Student: The target is bacterial CoB--CoM heterodisulfide reductase: MNIKTMAEMTAEGTSPEILFWVGCAGSFDDRAQRITRAFATILQAAEISFAILGNEESCTGDPARRAGNEFLFQMSALQNIEVLNRYEIKKIVTACPHCFNTLKNEYPALGGNYEVIHHTQFLQELIDQGRLKLKEGGTFKGKKITYHDSCYMGRINGVYEAPRSVLAQLDADLVEMKRSRKNGLCCGAGGAQMWKEDEPGDKRINTERVEEALGTGAEAIVANCPFCITMLNDGVTAKEKQESVMVYDLSEMIVNNLQ

The starting nanobody, numbered sequentially, is: QVQLQESGGGLVQAGGSLRLSCAASGSTLAIDVMGWYRQAPGKEREFVAGIDRDGTTRYADSVKGRFTISRDNDTVYLQMNSLKPEDTAVYYCAASSLPHFRDEDYYAYWGQGTQVTVSS

Here is the predicted structure of the unmutated complex.
């Protein structure tokens, strides 16, 4: 499977329908790389013309801004905006809610105006349009699962229903946590917390969120944020439930159920 | 979107060895676990061995120490030593995008199978 960069497509005289913004975690974190591979496979299955920036992509600057370093954020953002505008990018999809929020809500003040879509929203669109077809009686049919609303997608951006709509197409038995949607707890990875060495993330909130998930009796927790997935996995392991409760991104579930 | 092709099956005498291979083709980027199941006549299909992208392996108790699974990108191999008549079965290659080894329900892609017959 060959994923093309914008440089490669430009050299071939073609342009993509959408840019897939991989993100720093999606490029270097082993778990996030699995999510990246899953989503790229889905885009190919739906015959979506897409490209990545590859080596031309830099960090959005989100961690710098959350840590209060406005200068570093703006330098990172302006660098990315220069690249994106050079390629005349109009539409961006990403699996990372941090990148989603930064590209969508914060880059416009610096001249970066793009239609930015989270992969959960894009997956809903593809299924609704019939461009993705899922197996009847697939892997998750009748399986009890629960869903974690990330802060960046939920409270900050108001995206709640797209991932639930996609889960319904898998015929899973979705059991909501006690605190869901706008009332949901953060995973504890917000801001720059996951980048700080020797400092625990917000372990109290992480522990409470995992306890809520385990309380549903679900065999899987679905989260659509690589950082939330890491923190939820850590919490499941701390409760010694890692052999019976799995944490998935929506892309991983869908790619295993493509018709 | 993913096709799995087994090869290497055949007839072998008890105590002998056989090496199965399975090549995955198509949209293989998201495949994480590849493995082998087998089904003897009149029996349910059972897990034999699995391996993920990181090289982590799992084996059924009945084959531990005799079978070795290995992987080179999208090709998986099963080295079967010290074969017994009870190993006679159709061996199926299977693949999953999820990190599950033993649960058959999580394997989304299956080969057509290759016959292994161990004569006494």
């Amino acid at each position: 499977m060959n994923i093309k960069t914008m440089a490669e497509m430009t050299a071939e005289g073609t342009s993509p329908e959408i840019l897939f913004w991989v993100g720093c975690a999606g490029s270097f974190d082993d778990r996030a790389q699995r999510i990246t591979r899953a989503f790229a496979t889905i885009l190919q299955a739906a015959e979506i013309s897409f490209a990545i920036l590859g080596n031309e992509e830099s960090c959005t600057g989100d961690p710098a801004r959350r840590a209060g370093n406005e200068f570093l954020f703006q330098m990172s953002a302006l660098q990315n905006i220069e690249v994106l505008n050079r390629y005349e990018i109009k539409k961006i999809v990403t699996a990372c809610p941090h990148c989603f929020n930064t590209l969508k809500n914060e880059y416009p003040a610096l001249g970066g105006n793009y239609e930015v879509i989270h992969h959960t929203q894009f997956l809903q669109e593809l299924i609704d349009q019939g461009r993705l077809k899922l197996k009847e009686g697939g892997t998750f049919k009748g399986k009890k699962i629960t869903y974690h609303d990330s802060c960046y997608m939920g409270r900050i951006n108001g995206v709640y229903e797209a991932p639930r709509s996609v889960l319904a197409q898998l015929d899973a038995d979705l059991v909501e946590m006690k605190r869901s949607r706008k009332n949901g707890l953060c995973c504890g990875a917000g801001g720059a917390q996951m980048w700080k060495e020797d400092e625990p993330g917000d372990k109290r909130i992480n522990t409470e969120r995992v306890e809520e998930a385990l309380g549903t009796g679900a065999e899987a927790i679905v989260a659509n944020c690589p950082f939330c997935i890491t923190m939820l996995n850590d919490g499941v392991t701390a409760k010694e439930k890692q052999e019976s409760v799995m944490v998935y991104d929506l892309s991983e579930m869908i790619v295993n159920n493509l018709q | 979107q993913v096709q799995l092709q087994e090869s290497g099956g055949g007839l072998v005498q008890a105590g002998g060895s056989l090496r199965l291979s399975c090549a995955a083709s198509g949209s293989t980027l998201a495949i994480d676990v590849m493995g082998w199941y087998r089904q003897a006549p009149g029996k349910e299909r059972e897990f034999v061995a699995g391996i993920d992208r990181d090289g982590t392996t799992r084996y059924a108790d009945s084959v531990k120490g005799r079978f070795t699974i290995s992987r080179d990108n999208d090709t998986v191999y099963l080295q079967m030593n010290s074969l017994k008549p009870e190993d006679t079965a159709v061996y199926y290659c299977a693949a999953s995008s999820l990190p599950h080894f033993r649960d058959e329900d999580y394997y989304a892609y299956w080969g057509q199978g290759t016959q292994v017959t161990v004569s006494s």

Tutor: All structures and binding outcomes here are computed rather than measured.

Student: What happens with L29M and A30L in the binder's CDR1?

Tutor: Leu29 rests against target Met1, Ile3 and Arg37. Ala30 touches target Thr41 and Val255, and its backbone hydrogen-bonds to Thr41. Computed binding goes down. No reliable pose emerges, and neither swap can be singled out.

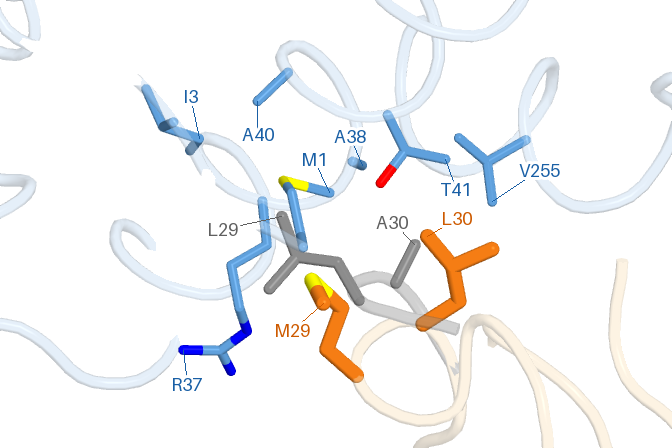
L29M and A30L near target Met1, Ile3 and Thr41, with old side chains gray, new ones orange and target residues blue. Throughout, dashed lines are the polar contacts of just the one model drawn; the text goes by what most predictions agree on, which may be fewer bonds.

Student: How about S27G with L98F?

Tutor: Ser27 in CDR1 grazes target Met1 and Thr41, while Leu98 in CDR3 nestles against target Phe140, Tyr248, Glu252 and Asn256. The pair is predicted to be strongly deleterious, leaving the pose uncertain. A rigid ring may fit poorly at 98, though glycine could also loosen CDR1.

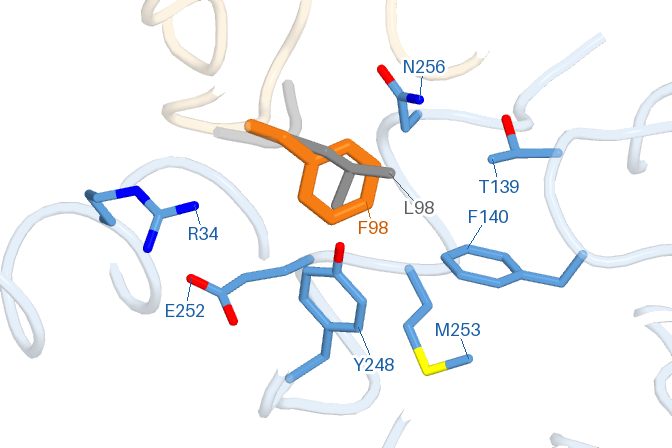
L98F near target Phe140, Tyr248 and Glu252.

Student: And L29F alone?

Tutor: This replaces the leucine beside target Met1, Ile3 and Arg37, and is predicted to be neutral. Phenylalanine meets the same residues, suggesting either hydrophobic shape serves. The baseline stays.

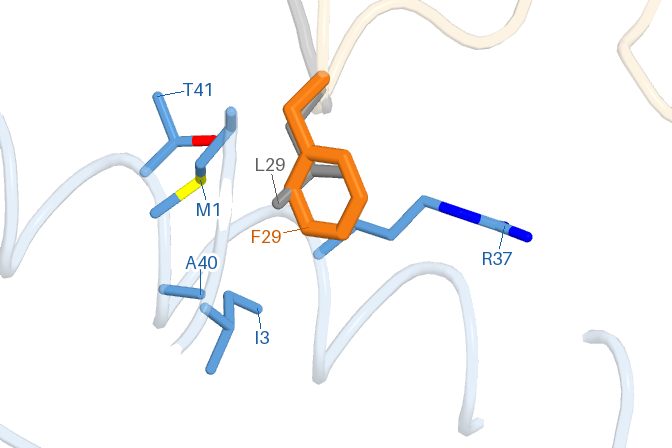
L29F beside target Met1, Ile3 and Arg37.

Student: What about L29W with A30Y?

Tutor: Leu29 lies on the target's N-terminal patch, and Ala30 against its Thr41 and Val255. Computed binding falls, with no dependable pose. Two large rings may overcrowd this stretch.

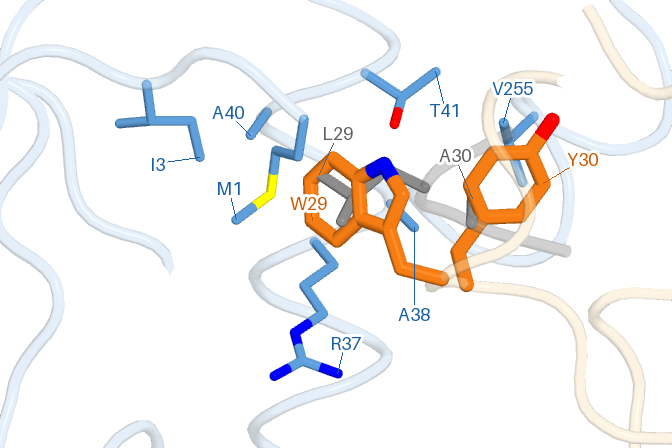
L29W and A30Y near target Ile3, Arg37 and Thr41.

Student: What does R53Y do in CDR2?

Tutor: Arg53 places a positive charge near the target's positive Arg37. The swap is predicted to be neutral and is not kept. Tyrosine only brushes target Arg34 and Arg37, while binder Ser97 picks up contact with target Val255. Removing the repulsion alone seems insufficient.

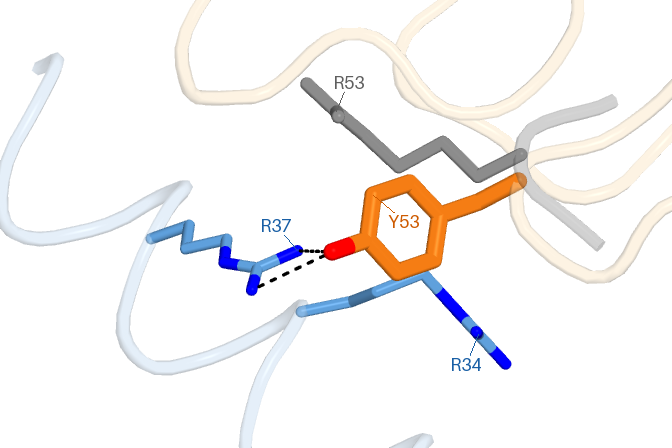
R53Y near target Arg34 and Arg37.

Student: Suppose L29F is paired with S97A?

Tutor: Leu29 touches target Met1, Ile3 and Arg37; Ser97 in CDR3 lies against target Asn256 and hydrogen-bonds to it through the backbone. Computed binding goes up, making this the baseline. Both positions keep their contacts, so the reason is unclear. Since L29F alone changes little, the gain probably comes from S97A or the combination.

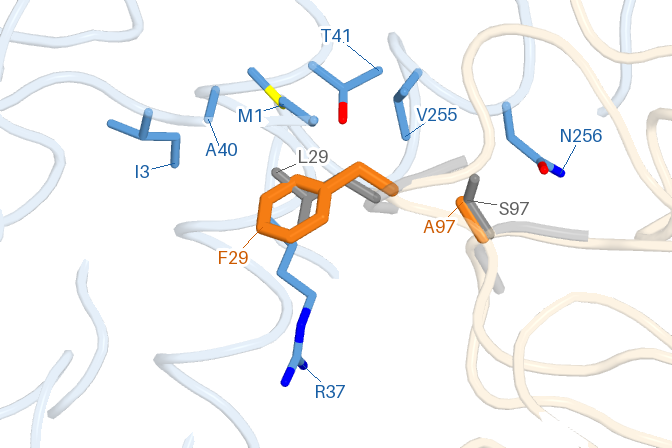
L29F and S97A near target Ile3, Arg37 and Asn256.

Student: How does A30M fare?

Tutor: Ala30 touches target Thr41 and Val255, with its backbone bonded to Thr41. The swap is predicted to be deleterious. Methionine keeps both neighbors but loses the hydrogen bond, perhaps because its bulk displaces the backbone.

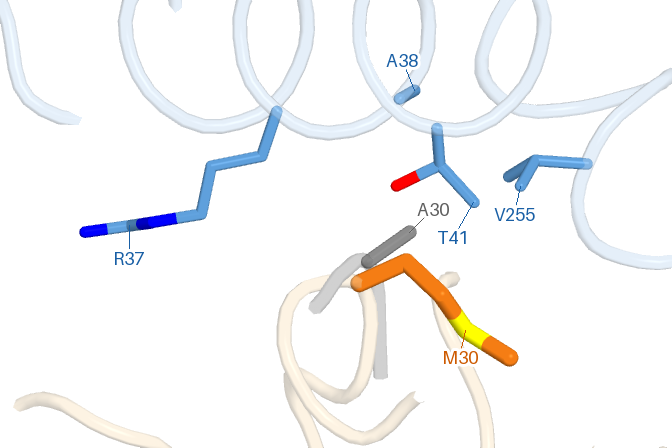
A30M beside target Thr41 and Val255.

Student: And A30N with L98H?

Tutor: Ala30 sits by target Thr41 and Val255, and Leu98 by target Phe140, Tyr248, Glu252 and Asn256. Computed binding drops sharply, and the candidate has no trustworthy pose. Polar groups may suit these partly hydrophobic sites badly, though either swap could be responsible.

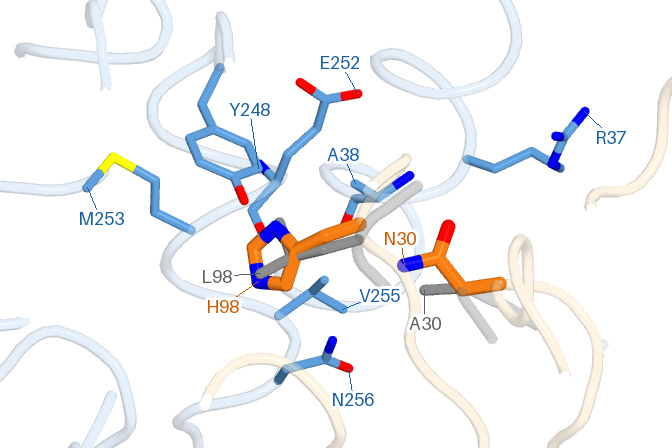
A30N and L98H near target Val255, Tyr248 and Glu252.

Student: What about A108K in CDR3?

Tutor: Ala108 touches target Asn256, and its backbone hydrogen-bonds to target Lys135. Computed binding goes down. Lysine keeps Asn256 and bonds to the target's Leu258 backbone, but loses Lys135, possibly through charge repulsion. New contacts elsewhere, including a salt bridge from binder Arg102 to target Glu243, do not compensate.

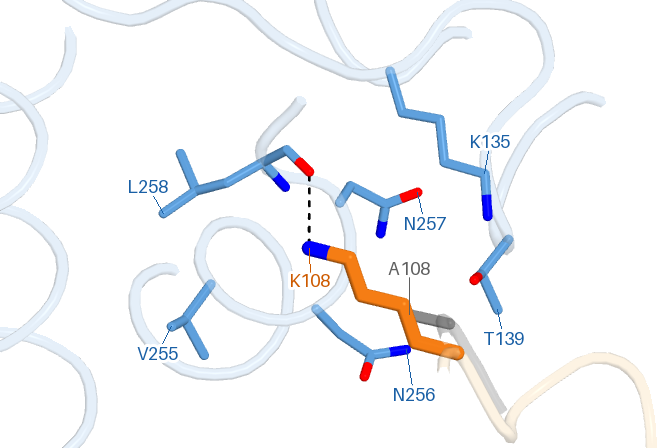
A108K near target Lys135, Asn256 and Leu258.

Student: What comes of F29Y with Y106W?

Tutor: Phe29 covers target Met1, Ile3 and Arg37. Tyr106 in CDR3 lies against target Thr139, Phe140, Lys143 and Tyr248, hydrogen-bonding to Glu219 and, by its backbone, to Asn256. The candidate is predicted to be neutral, so the baseline holds. Only the Glu219 bond disappears at these positions; tryptophan's broader ring may offset that loss.

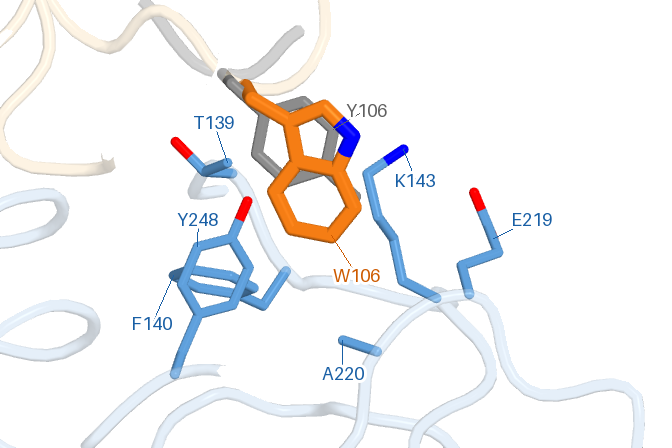
Y106W near target Phe140, Lys143 and Glu219.

Student: And S96Y with D105W?

Tutor: In CDR3, Ser96 just reaches target Asn256, and Asp105 forms a salt bridge with target Lys143. This is predicted to be highly deleterious, with no convincing pose. Losing the charge pair or adding so much bulk could explain it.

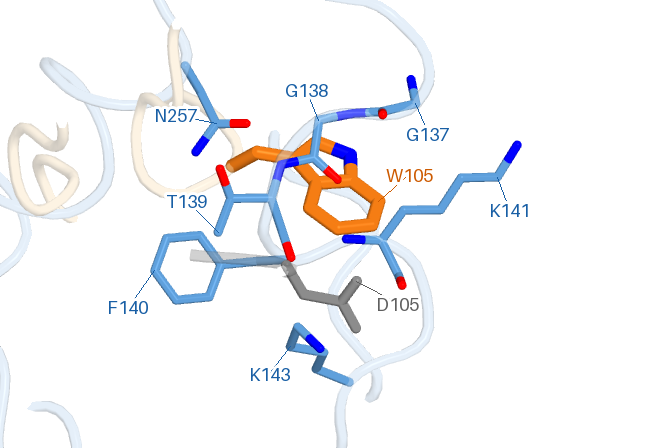
D105W near target Lys143, with the candidate laid onto the baseline's pose.

Student: How about R53E with A97N?

Tutor: Arg53 presses against the like-charged target Arg37. Ala97 touches target Asn256 and bonds to it through the backbone. Computed binding rises greatly, and both swaps enter the baseline.

Glu53 forms salt bridges with target Arg34 and Arg37, turning repulsion into attraction. Asn97 adds hydrogen bonds to Asn256 and the target's Val255 backbone. Elsewhere, binder Phe29, Asp103 and Asp105 gain polar contacts with target Arg37, Lys143 and Thr139 respectively, while binder Ala30 leaves target Thr41 and binder Asp52 loses its bridge to Arg34. Both swaps plausibly contribute, in unknown shares.

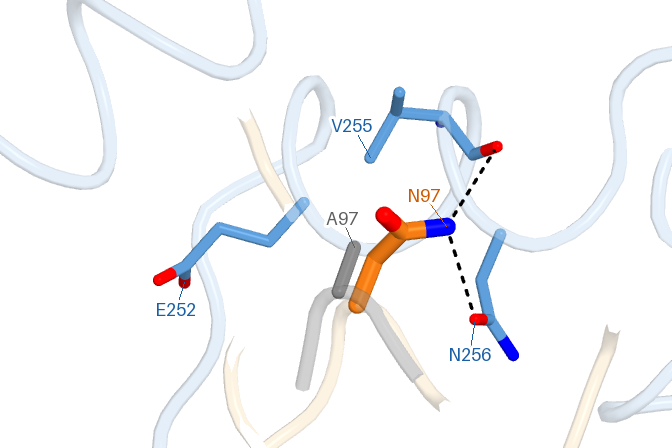
A97N beside target Val255 and Asn256.

Student: What does P99Y do?

Tutor: Pro99 in CDR3 leans on target Tyr248. The swap is predicted to be strongly beneficial and joins the baseline. Tyr99 lies against target Met246 and makes a backbone hydrogen bond to Tyr248, while binder Asp105 settles against target Lys143. The ring likely adds hydrophobic contact, and replacing proline supplies a backbone NH that may enable the bond.

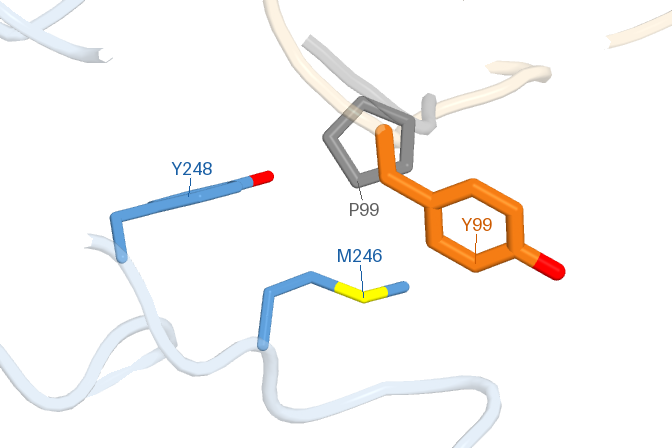
P99Y beside target Met246 and Tyr248.

Student: And Y106F with Y109W?

Tutor: Tyr106 touches target Thr139, Phe140, Lys143 and Tyr248 and bonds to Glu219 and Asn256. Tyr109, also in CDR3, now only skims target Val255. Computed binding goes down steeply.

The pose shifts: Phe106 retains just Thr139 and the Asn256 bond, Trp109 bonds to the target's Leu258 backbone, and binder Phe29 slides from target Ile3 and Arg37 toward Thr41 and Ala45. The missing hydroxyl may matter, but the earlier Trp106 candidate tolerates losing the Glu219 bond, so Trp109 could be driving the shift.

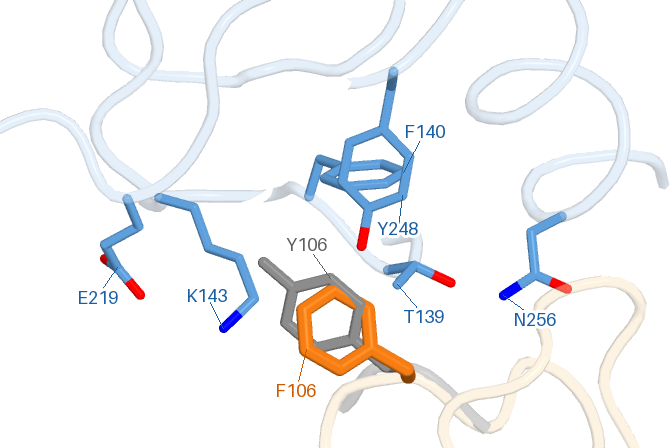
Y106F near target Thr139, Phe140 and Glu219.

Student: What about Y106Q with A108E?

Tutor: Tyr106 covers the target patch around Phe140, and Ala108 meets target Lys135 and Asn256. The pair is predicted to be severely deleterious, and its placement is uncertain. Glutamine probably cannot replace the ring's broad surface, and glutamate may be too large at 108.

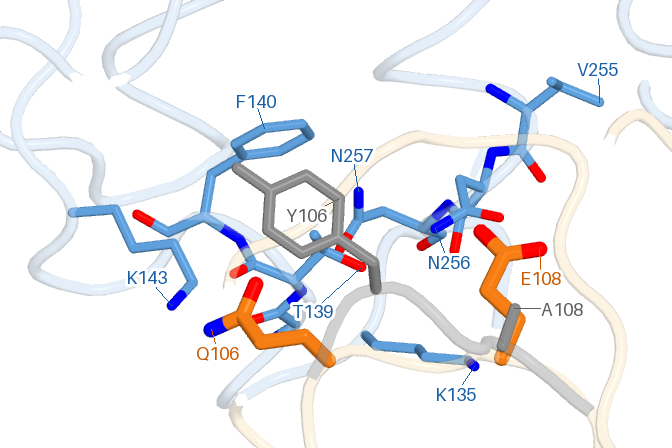
Y106Q and A108E near target Phe140 and Lys135, with the candidate laid onto the baseline's pose.

Student: And E53L?

Tutor: Glu53 forms salt bridges with target Arg34 and Arg37. Computed binding falls a long way. Leucine hardly reaches Arg37, and the bridges vanish. Binder Phe29 loses its bond to Arg37, and binder Ala30 and Asn97 lose interactions with target Val255, although binder His100 gains contact with target Met246. This lone swap suggests the negative charge helps hold the wider interface together.

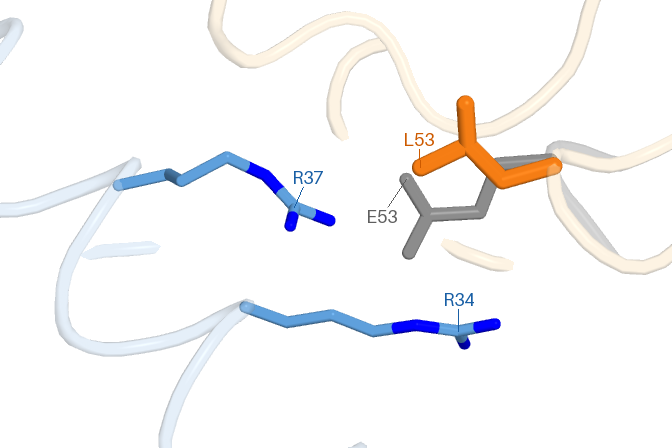
E53L near target Arg34 and Arg37.

Student: Which design comes out best?

Tutor: The one carrying L29F, R53E, S97N and P99Y, with a confidently modelled interface and far better predicted binding than the start: QVQLQESGGGLVQAGGSLRLSCAASGSTFAIDVMGWYRQAPGKEREFVAGIDEDGTTRYADSVKGRFTISRDNDTVYLQMNSLKPEDTAVYYCAASNLYHFRDEDYYAYWGQGTQVTVSS

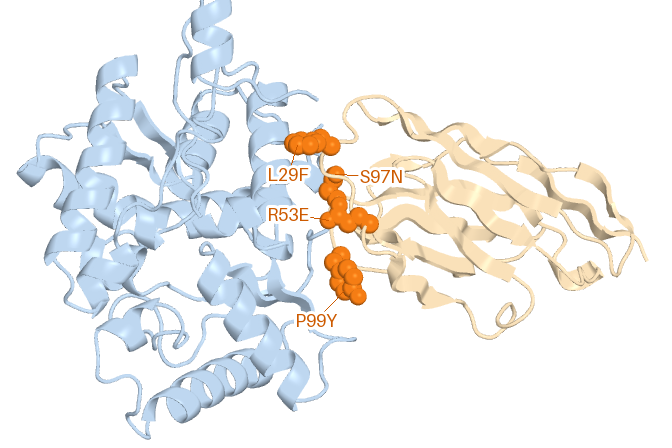
The final complex, with the target pale blue, the binder pale orange and side chains that differ from the start as orange spheres.

Student: So what does this target want from a binder?

Tutor: The predictions favor acidic side chains facing its basic residues: above all Glu53 at target Arg34 and Arg37, with Asp32 and Asp54 also at Arg34, and Asp103 and Asp105 at Lys143. In CDR3 they favor Asn97 bonding to target Val255 and Asn256, Leu98 against Phe140 and Tyr248, Tyr99 over Met246, and tyrosine or possibly tryptophan at 106. Binder position 29 accepts leucine, phenylalanine or apparently tyrosine against target Met1 and Ile3.

They disfavor enlarging binder Ala30 or Ala108, and giving up the acid at 53. Replacing binder Leu98 with a ring or removing Asp105 also looks risky, though that evidence comes only from paired swaps.